# Fitting an antibody to a charged, loop-rich surface

How do you grip a protein surface made largely of loops and charged side chains? Water already suits those groups well, so a binder has to repay each one it buries with a suitable partner. That is the problem posed by this site on a bacterial secondary thiamine-phosphate synthase enzyme.

Here is the target: MFKTIDIKTTEQYQMYEILEEIKRIVSESGVLYGIVIVHVPHATAALTLNKNYDPVVQKDIIEKLKDIVPKDGNYLHIEGNSDAHIKASLFGNTETLIIENGRVELGMFQSIFLCEFDGPRKRKINIKVLEG

And here is our starting antibody Fv: VH: EVQLVQSGAEVKKPGSSVKVSCKASGYTFNDYKISWVRQAPGQGLEWMGVIRPKRDITNYAQKFQGRVTITADESTSTAYMELSSLRSEDTAVYYCARPTERSAYIALYWGQGTLVTVSS VL: NFMLTQPHSVSESPGKTVTISCTRSSGDIFYNDVQWYQQRPGSAPTTVIYEDDKRLSGVPDRFSGSIDSSSNSASLTISGLKTEDEADYYCQSKDEIIDSMVFGGGTKLTVL

In silico complex, binder last:
């Protein structure tokens, strides 16, 4: 089963929780045991699994990424958004989640986020559900 | 108010070069790229290249590679496009444009244009 | 490397609505933003729409842009047509492979 999600991000840096959309797609698939692959087909956005109930953790992640990979780092890319490319490369663009008894298996308070590093932008998320 | 003011019209002979200026105002010059687009009489728009004034990073359309040089002078907030080895088919109006901050390839503001006539 | 195809001309009466299409020949139109430029005879182009559907400041809200992924196309819609809208309209997108601006051939809008 293959589905896409379209998200319009609203900030330059944004962590957007996507777990509920993934749960809905897994439920619609009828798959009880298998995997779901989540893929961001963008060079300046990424995915991460992290804590969802405390927004301060998300803020700390973003602020520390800005410190490690500054916006103005004297980069060579004509577009001037090399920092976003580097941040996205550090996080990666694909996550694999486990489906057990029709449920997406995650740790307590663990969720999945689209990480925007060059927003606001229109972003696509690919979701593939495999029985297994 | 963002303004791009270009140099005046020029008449050139084949084989010579032309250098068109584009003076920018109303924003911080180094924060934005400057793109160059030309239009032959009765024809559509054709992209030539772009400069990121910060670090003087350029990208040129393949058609013009080796003939076009785009430069920028931060102290005067002015971009330049020089086209060498001119031919009659280079007769066109040459425009500078300021793109978005995030993309070199999304033009927002345009200069008034500079007519370059190449006549033999 | 792709082309953007526009109709050569369109016409419509004042007060009506016109839509100008822009079809991308290869690659998914979703991934690169579409711009629309207006050019009156003897004048420089001006930006009407950028990033698919955003109006530049000062552009009337009767101008709108949209993307249709199923037809791999973009559209410029002008409602409440005025005689001042008579111009050439160009769509434009980025070629991600060679990092260049690619323009459509242009559409002459006549307001009858």
């Amino acid at each position: 089963m293959f589905k896409t999600i379209d998200i319009k991000t609203t900030e330059q840096y944004q962590m957007y929780e996507i777990l509920e959309e993934i749960k809905r797609i897994v439920s619609e698939s009828g798959v009880l045991y298998g995997i779901v692959i989540v893929h961001v087909p963008h060079a300046t956005a990424a995915l991460t699994l992290n804590k969802n109930y405390d927004p301060v953790v998300q803020k700390d992640i973003i602020e520390k990424l800005k410190d490690i990979v500054p916006k103005d780092g004297n980069y060579l890319h004509i577009e001037g958004n090399s920092d976003a490319h580097i941040k996205a490369s550090l996080f990666g663009n694909t996550e694999t989640l486990i489906i057990e008894n029709g449920r997406v298996e995650l740790g307590m308070f663990q969720s999945i986020f689209l990480c925007e590093f060059d927003g606001p932008r229109k972003r696509k998320i690919n979701i593939k559900v495999l029985e297994g | 108010e963002v303004q791009l003011v270009q140099s005046g019209a020029e008449v050139k002979k084949p084989g010579s070069s032309v250098k068109v200026s584009c003076k920018a105002s109303g924003y911080t010059f180094n924060d934005y790229k400057i793109s160059w687009v030309r239009q032959a009489p009765g024809q559509g728009l054709e992209w030539m290249g772009v400069i990121r004034p910060k670090r003087d990073i350029t990208n040129y359309a393949q058609k013009f590679q080796g003939r076009v040089t785009i430069t920028a002078d931060e102290s005067t907030s002015t971009a330049y496009m020089e086209l060498s080895s001119l031919r009659s088919e280079d007769t066109a109006v040459y425009y500078c444009a300021r793109p978005t901050e995030r993309s070199a390839y999304i033009a927002l503001y345009w200069g008034q244009g500079t007519l370059v006539t190449v006549s033999s | 490397n792709f082309m953007l195809t526009q109709p050569h001309s369109v016409s419509e009466s004042p007060g009506k609505t016109v839509t100008i299409s822009c079809t991308r020949s290869s690659g998914d139109i979703f991934y690169n933003d579409v711009q629309w430029y207006q050019q009156r005879p003897g004048s420089a182009p001006t930006t009407v729409i950028y990033e698919d559907d955003k109006r530049l400041s000062g552009v009337p809200d009767r101008f709108s842009g949209s993307i249709d992924s199923s037809s791999n196309s973009a559209s410029l819609t002008i409602s409440g047509l005025k005689t001042e809208d008579e111009a050439d309209y160009y769509c434009q997108s980025k070629d991600e492979i060679i990092d260049s601006m690619v323009f459509g051939g242009g559409t002459k809008l006549t307001v009858l």

Every structure and every effect on binding that follows comes from computational prediction, with nothing measured at the bench. H: and L: mark the antibody's heavy and light chains, each numbered sequentially, and target residues carry no prefix. Each candidate is made from, and compared with, the best design so far, which we call the parent.

## 1. H:Arg55→His + H:Ile57→Val

We begin in CDR-H2, where H:Arg55 hydrogen-bonds to Asn74 and H:Ile57 rests against Leu76 and Ile78.

Predicted binding is essentially unchanged, and we keep the parent. Histidine preserves the bond to Asn74, valine reaches both hydrophobic residues, and H:Arg52 adds a hydrogen bond to the Ile78 backbone. The smaller pair seems to do much the same job.

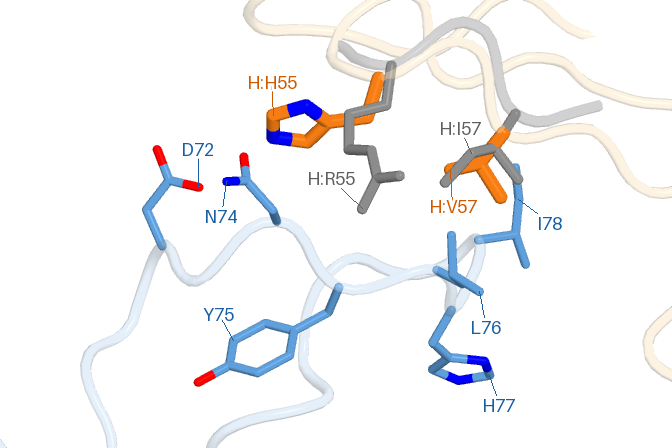
H:Ile57→Val and H:Arg55→His beside Asn74, Leu76 and Ile78, with old side chains gray, new ones orange and target residues blue. The close-ups each come from a single predicted structure, whose polar contacts are dashed; the description keeps to bonds found in a majority of the models.

## 2. H:Lys54→Arg + H:Arg55→Ser + H:Arg102→Asn

H:Lys54 forms a salt bridge with Asp72, next to H:Arg55 on Asn74. In CDR-H3, H:Arg102 sits near another positive charge, Arg121.

This candidate ranks lower. The calculation cannot place it reliably on the target, so we have no new contacts to read. Any relief of charge repulsion is apparently outweighed, but we cannot say which mutation is responsible.

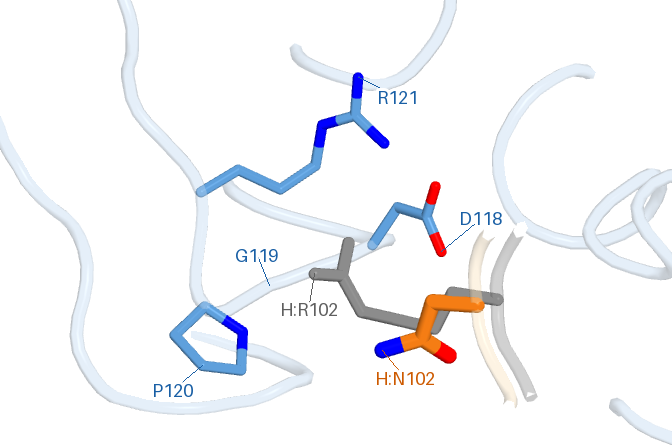
H:Arg102→Asn with the target loop from Asp118 to Arg121.

## 3. H:Tyr32→His + H:Arg55→His + L:Asp99→Ala

Of these three residues, only H:Arg55 has a steady partner on the target, Asn74.

The ranking hardly moves, and the parent stays. This time H:His55 only grazes Asn74, while the other two positions still make no lasting contact. That suggests the hydrogen bond to Asn74 is dispensable.

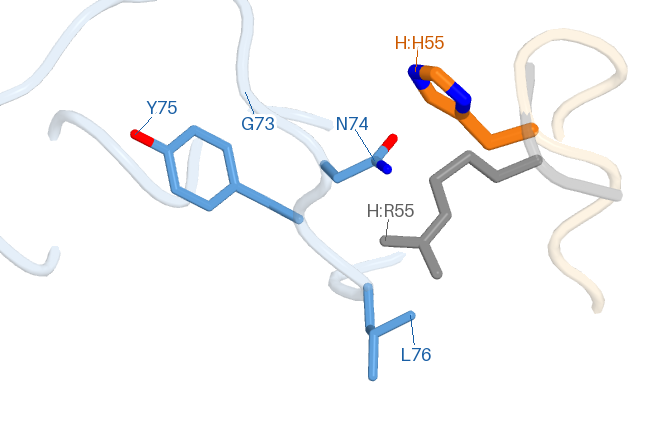
H:Arg55→His near Asn74, Tyr75 and Leu76.

## 4. H:Arg102→Val

Now a single mutation replaces the positive side chain near Arg121 with a small, branched, neutral one.

Predicted affinity is lower, and no dependable binding geometry emerges. The parent's contacts do not explain this. Perhaps the position needs length or positive charge, or valine strains the loop. Either way, two like charges close together are not enough to show that one should go.

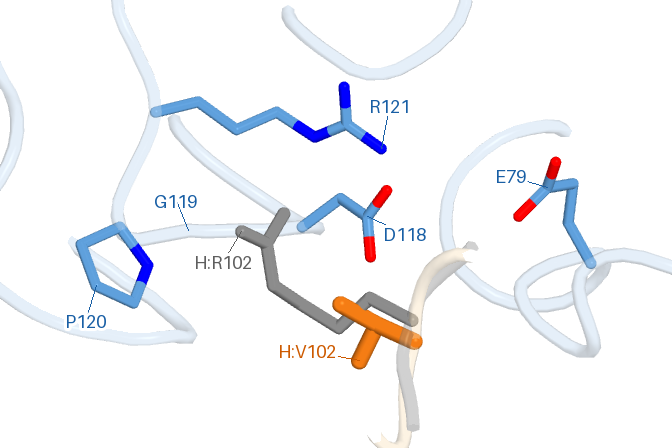
H:Arg102→Val with Glu79, Asp118, Pro120 and Arg121.

## 5. H:Arg52→Asn + H:Ala104→Arg + L:Lys94→Arg

H:Arg52 bonds to the Tyr75 backbone and lies against Ile78. The other two hold Glu79, H:Ala104 through its own backbone and L:Lys94 through a salt bridge.

We see a large predicted loss, with no trustworthy arrangement of the complex. Shortening one side chain and enlarging two may spoil the fit around Ile78 and Glu79, although their effects cannot be separated here.

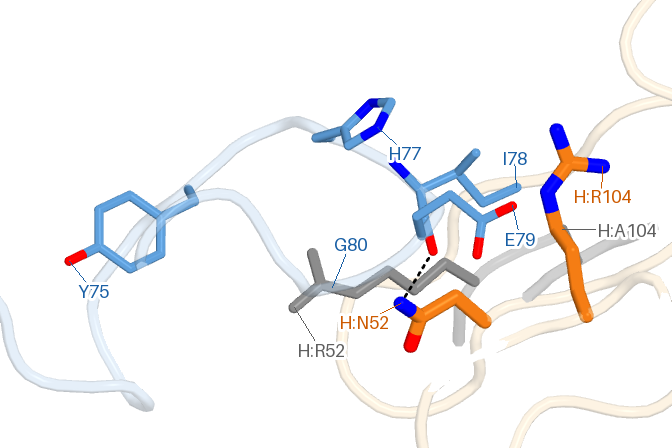
H:Ala104→Arg and H:Arg52→Asn around Tyr75, Ile78 and Glu79.

## 6. L:Asp53→Gly + L:Lys94→Pro

L:Asp53 just brushes Lys8, while L:Lys94 pairs with Glu79.

The calculation disfavors this candidate and leaves its placement uncertain. Proline cannot make the salt bridge. It also restricts the backbone, whereas glycine loosens it, so altered loop shape is as plausible a cause as lost charge.

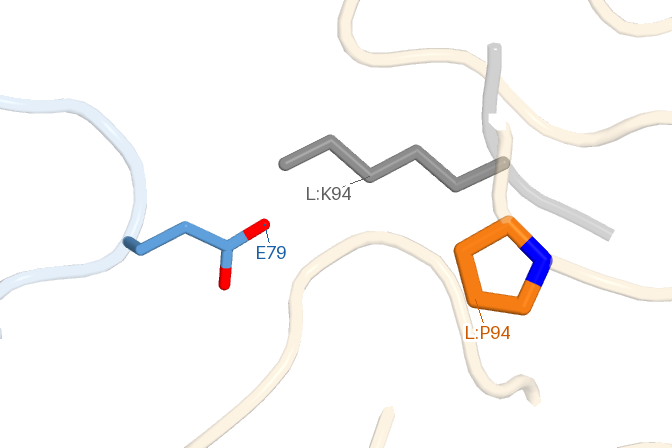
L:Lys94→Pro and the target's Glu79.

## 7. H:Val50→Met + H:Arg102→Glu + L:Phe30→Glu

H:Val50 touches Ile78, and H:Arg102 neighbors Arg121. In CDR-L1, L:Phe30 lies across the strand residues Asp6, Lys122, Arg123 and Lys124.

Predicted binding is sharply reduced, and the contacts cannot be assigned. Glutamate may look attractive beside basic residues, but lysine and arginine also have long hydrocarbon stems that suit an aromatic ring. Losing that cover could contribute, as could either heavy-chain mutation.

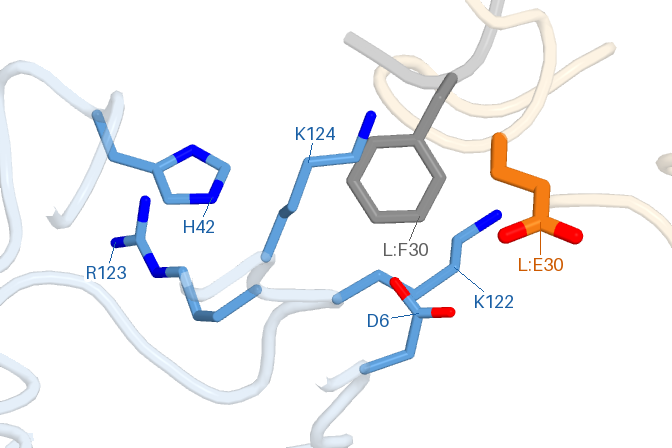
L:Phe30→Glu with Asp6, Lys122, Arg123 and Lys124.

## 8. H:Val50→Phe + L:Asp28→Glu

Both side chains grow here: H:Val50 next to Ile78, and L:Asp28, which is salt-bridged to Lys124.

The result is a predicted loss, without a reliable model of the complex. The ring may crowd Ile78, or the longer acid may fit poorly. Our parent is still the starting design.

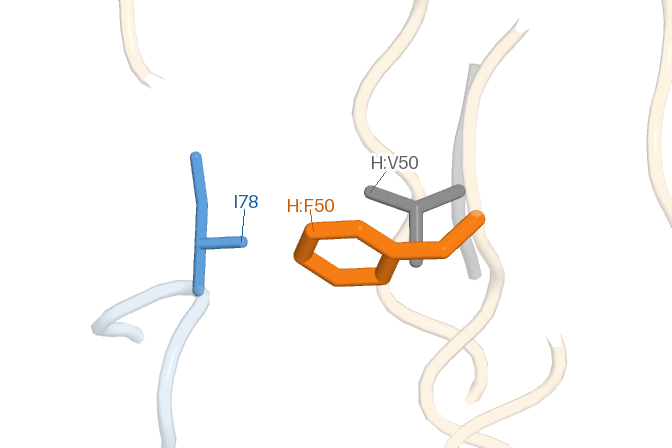
H:Val50→Phe next to Ile78.

## 9. H:Arg102→Lys + L:Phe30→Tyr + L:Asp99→Ala

This set keeps a positive charge near Arg121 and a ring at the strand patch around Lys122. L:Asp99 has no regular partner.

The candidate ranks about level with the parent and is not carried forward. H:Lys102 hydrogen-bonds to Gln12 and the Gly119 backbone, and L:Tyr31 gains a bond to Asp6. L:Tyr30 bonds through its backbone to Lys122 but covers only that residue, and the bridge from L:Lys94 to Glu79 disappears. Gains and losses may simply cancel.

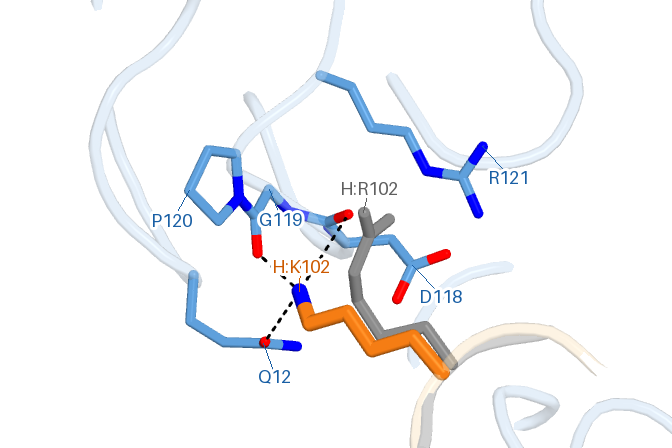
H:Arg102→Lys with Gln12, Gly119 and Arg121.

## 10. H:Ile57→Leu + H:Pro99→Asn + L:Asp53→Glu

H:Ile57 covers Leu76 and Ile78, H:Pro99 makes no steady contact, and L:Asp53 scarcely reaches Lys8.

Predicted binding is improved, and all three mutations pass into a new parent. Glutamate, one methylene longer, now forms a salt bridge with Lys8. Leucine keeps both hydrophobic partners, and H:Asn99 has no lasting contact. Nearby, H:Arg55 gains a bond to the Tyr75 backbone, while H:Val50 loses touch with Ile78. The salt bridge is an appealing explanation, but no candidate isolates it.

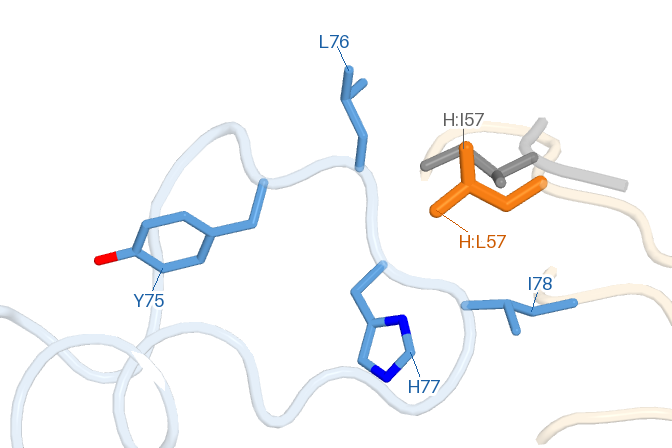
H:Ile57→Leu beside Leu76 and Ile78.

## 11. H:Arg55→Val + L:Tyr31→Thr

In this parent, H:Arg55 bonds to Asn74 and the Tyr75 backbone. L:Tyr31 nestles against Pro41, His42 and Lys124.

Predicted affinity stays about the same, so the parent stands. Valine merely skims Tyr75, and threonine keeps His42 and Lys124 but loses Pro41. Neighbors may compensate, since H:Arg52 gains a bond to the His77 backbone and L:Asp28 settles against Lys124.

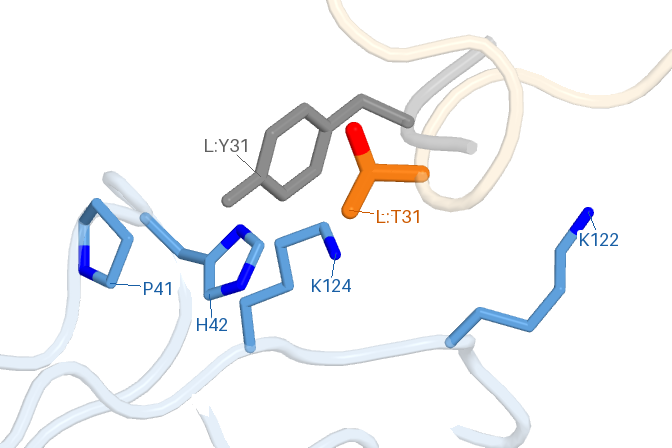
L:Tyr31→Thr with Pro41, His42 and Lys124.

## 12. H:Lys33→Ser

In CDR-H1, H:Lys33 lies along Glu79 and hydrogen-bonds to its backbone.

This candidate ranks higher and becomes the parent. Serine itself makes only glancing contact with Ile78, but H:Arg52 now bonds to the backbone of Ile78 and Glu79. H:Arg55 trades its Tyr75 bond for contact with Leu76, and H:Arg102 gives up bonds it had in the parent to the Asp118 and Pro120 backbone. Plausibly, removing a long positive side chain lets H:Arg52 engage the target loop more closely.

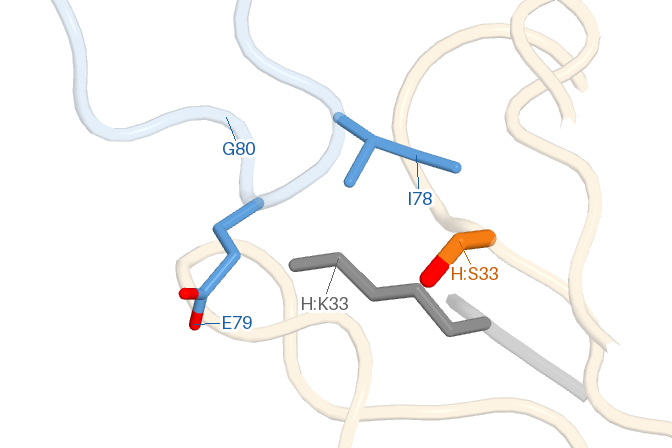
H:Lys33→Ser near Ile78, Glu79 and Gly80.

## 13. L:Tyr31→Phe + L:Ile98→Thr

L:Tyr31 now touches His42 and Lys124, while L:Ile98 in CDR-L3 has no consistent target contact.

The calculation favors the pair, and we carry both forward. Phenylalanine reaches Pro41 as well as the other two, and L:Thr98 still finds no partner. Dropping the hydroxyl may let the ring sit more snugly, though an indirect effect of threonine remains possible.

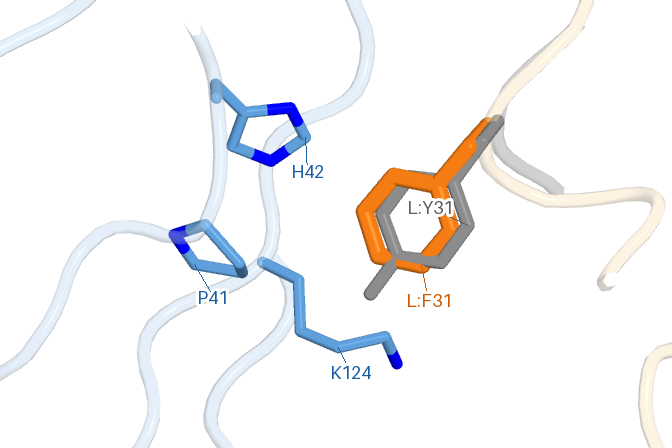
L:Tyr31→Phe among Pro41, His42 and Lys124.

## 14. H:Ala104→Arg

H:Ala104 sits against Ile78 and Glu79. Arginine offers that glutamate an opposite charge on a much longer side chain.

Predicted affinity is far lower, and we retain the parent. With no credible complex to inspect, we can only infer that arginine lacks room. Its effect alone suggests that it also contributes to the loss in candidate 5.

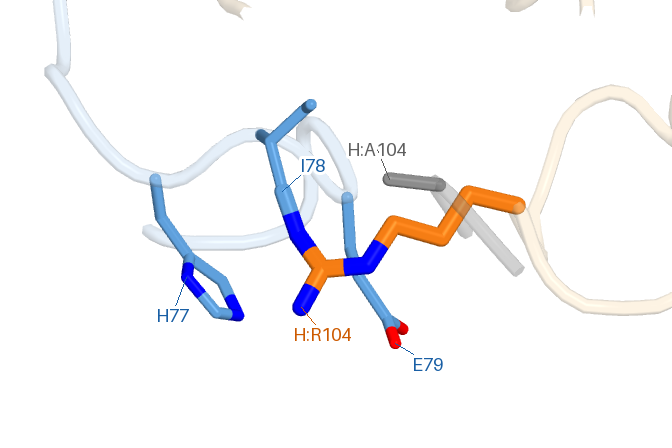
H:Ala104→Arg with His77, Ile78 and Glu79.

## What this target wants from a binder

The best design is candidate 13, which ranks far above the start in predicted binding, although confidence in its interface is only moderate. It carries H:Lys33→Ser + H:Ile57→Leu + H:Pro99→Asn + L:Tyr31→Phe + L:Asp53→Glu + L:Ile98→Thr.

Its sequence is: VH: EVQLVQSGAEVKKPGSSVKVSCKASGYTFNDYSISWVRQAPGQGLEWMGVIRPKRDLTNYAQKFQGRVTITADESTSTAYMELSSLRSEDTAVYYCARNTERSAYIALYWGQGTLVTVSS VL: NFMLTQPHSVSESPGKTVTISCTRSSGDIFFNDVQWYQQRPGSAPTTVIYEDEKRLSGVPDRFSGSIDSSSNSASLTISGLKTEDEADYYCQSKDEITDSMVFGGGTKLTVL

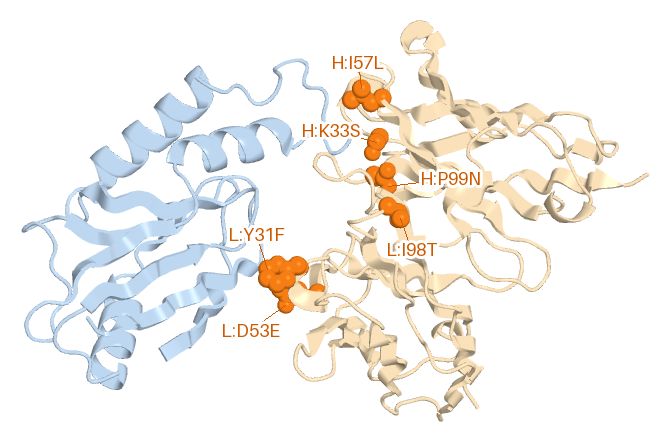
The final complex, with the target pale blue, the binder pale orange and side chains that differ from the start as orange spheres.

The predictions favor a close fit around the loop bearing Leu76, Ile78 and Glu79. That means an aliphatic side chain at H:57, arginine at H:52 to bond with the backbone, and small residues at H:33 and H:104. H:55 is more forgiving. On the light chain, they favor phenylalanines at L:30 and L:31, covering Lys122 through Lys124, Pro41 and His42.

Around these, the favored design pairs charges: L:Glu53 with Lys8, L:Asp33 and L:Asp52 with Lys122, H:Lys54 with Asp72, and L:Lys94 with Glu79. H:102 appears to prefer a long, positive side chain, and its arginine ends up bridging to Asp83 and Asp118.

Above all, the predictions argue against arginine at H:104, and also against valine at H:102. With less certainty, because these mutations come in combinations, they disfavor bulk at H:50, an acid at L:30 and proline at L:94.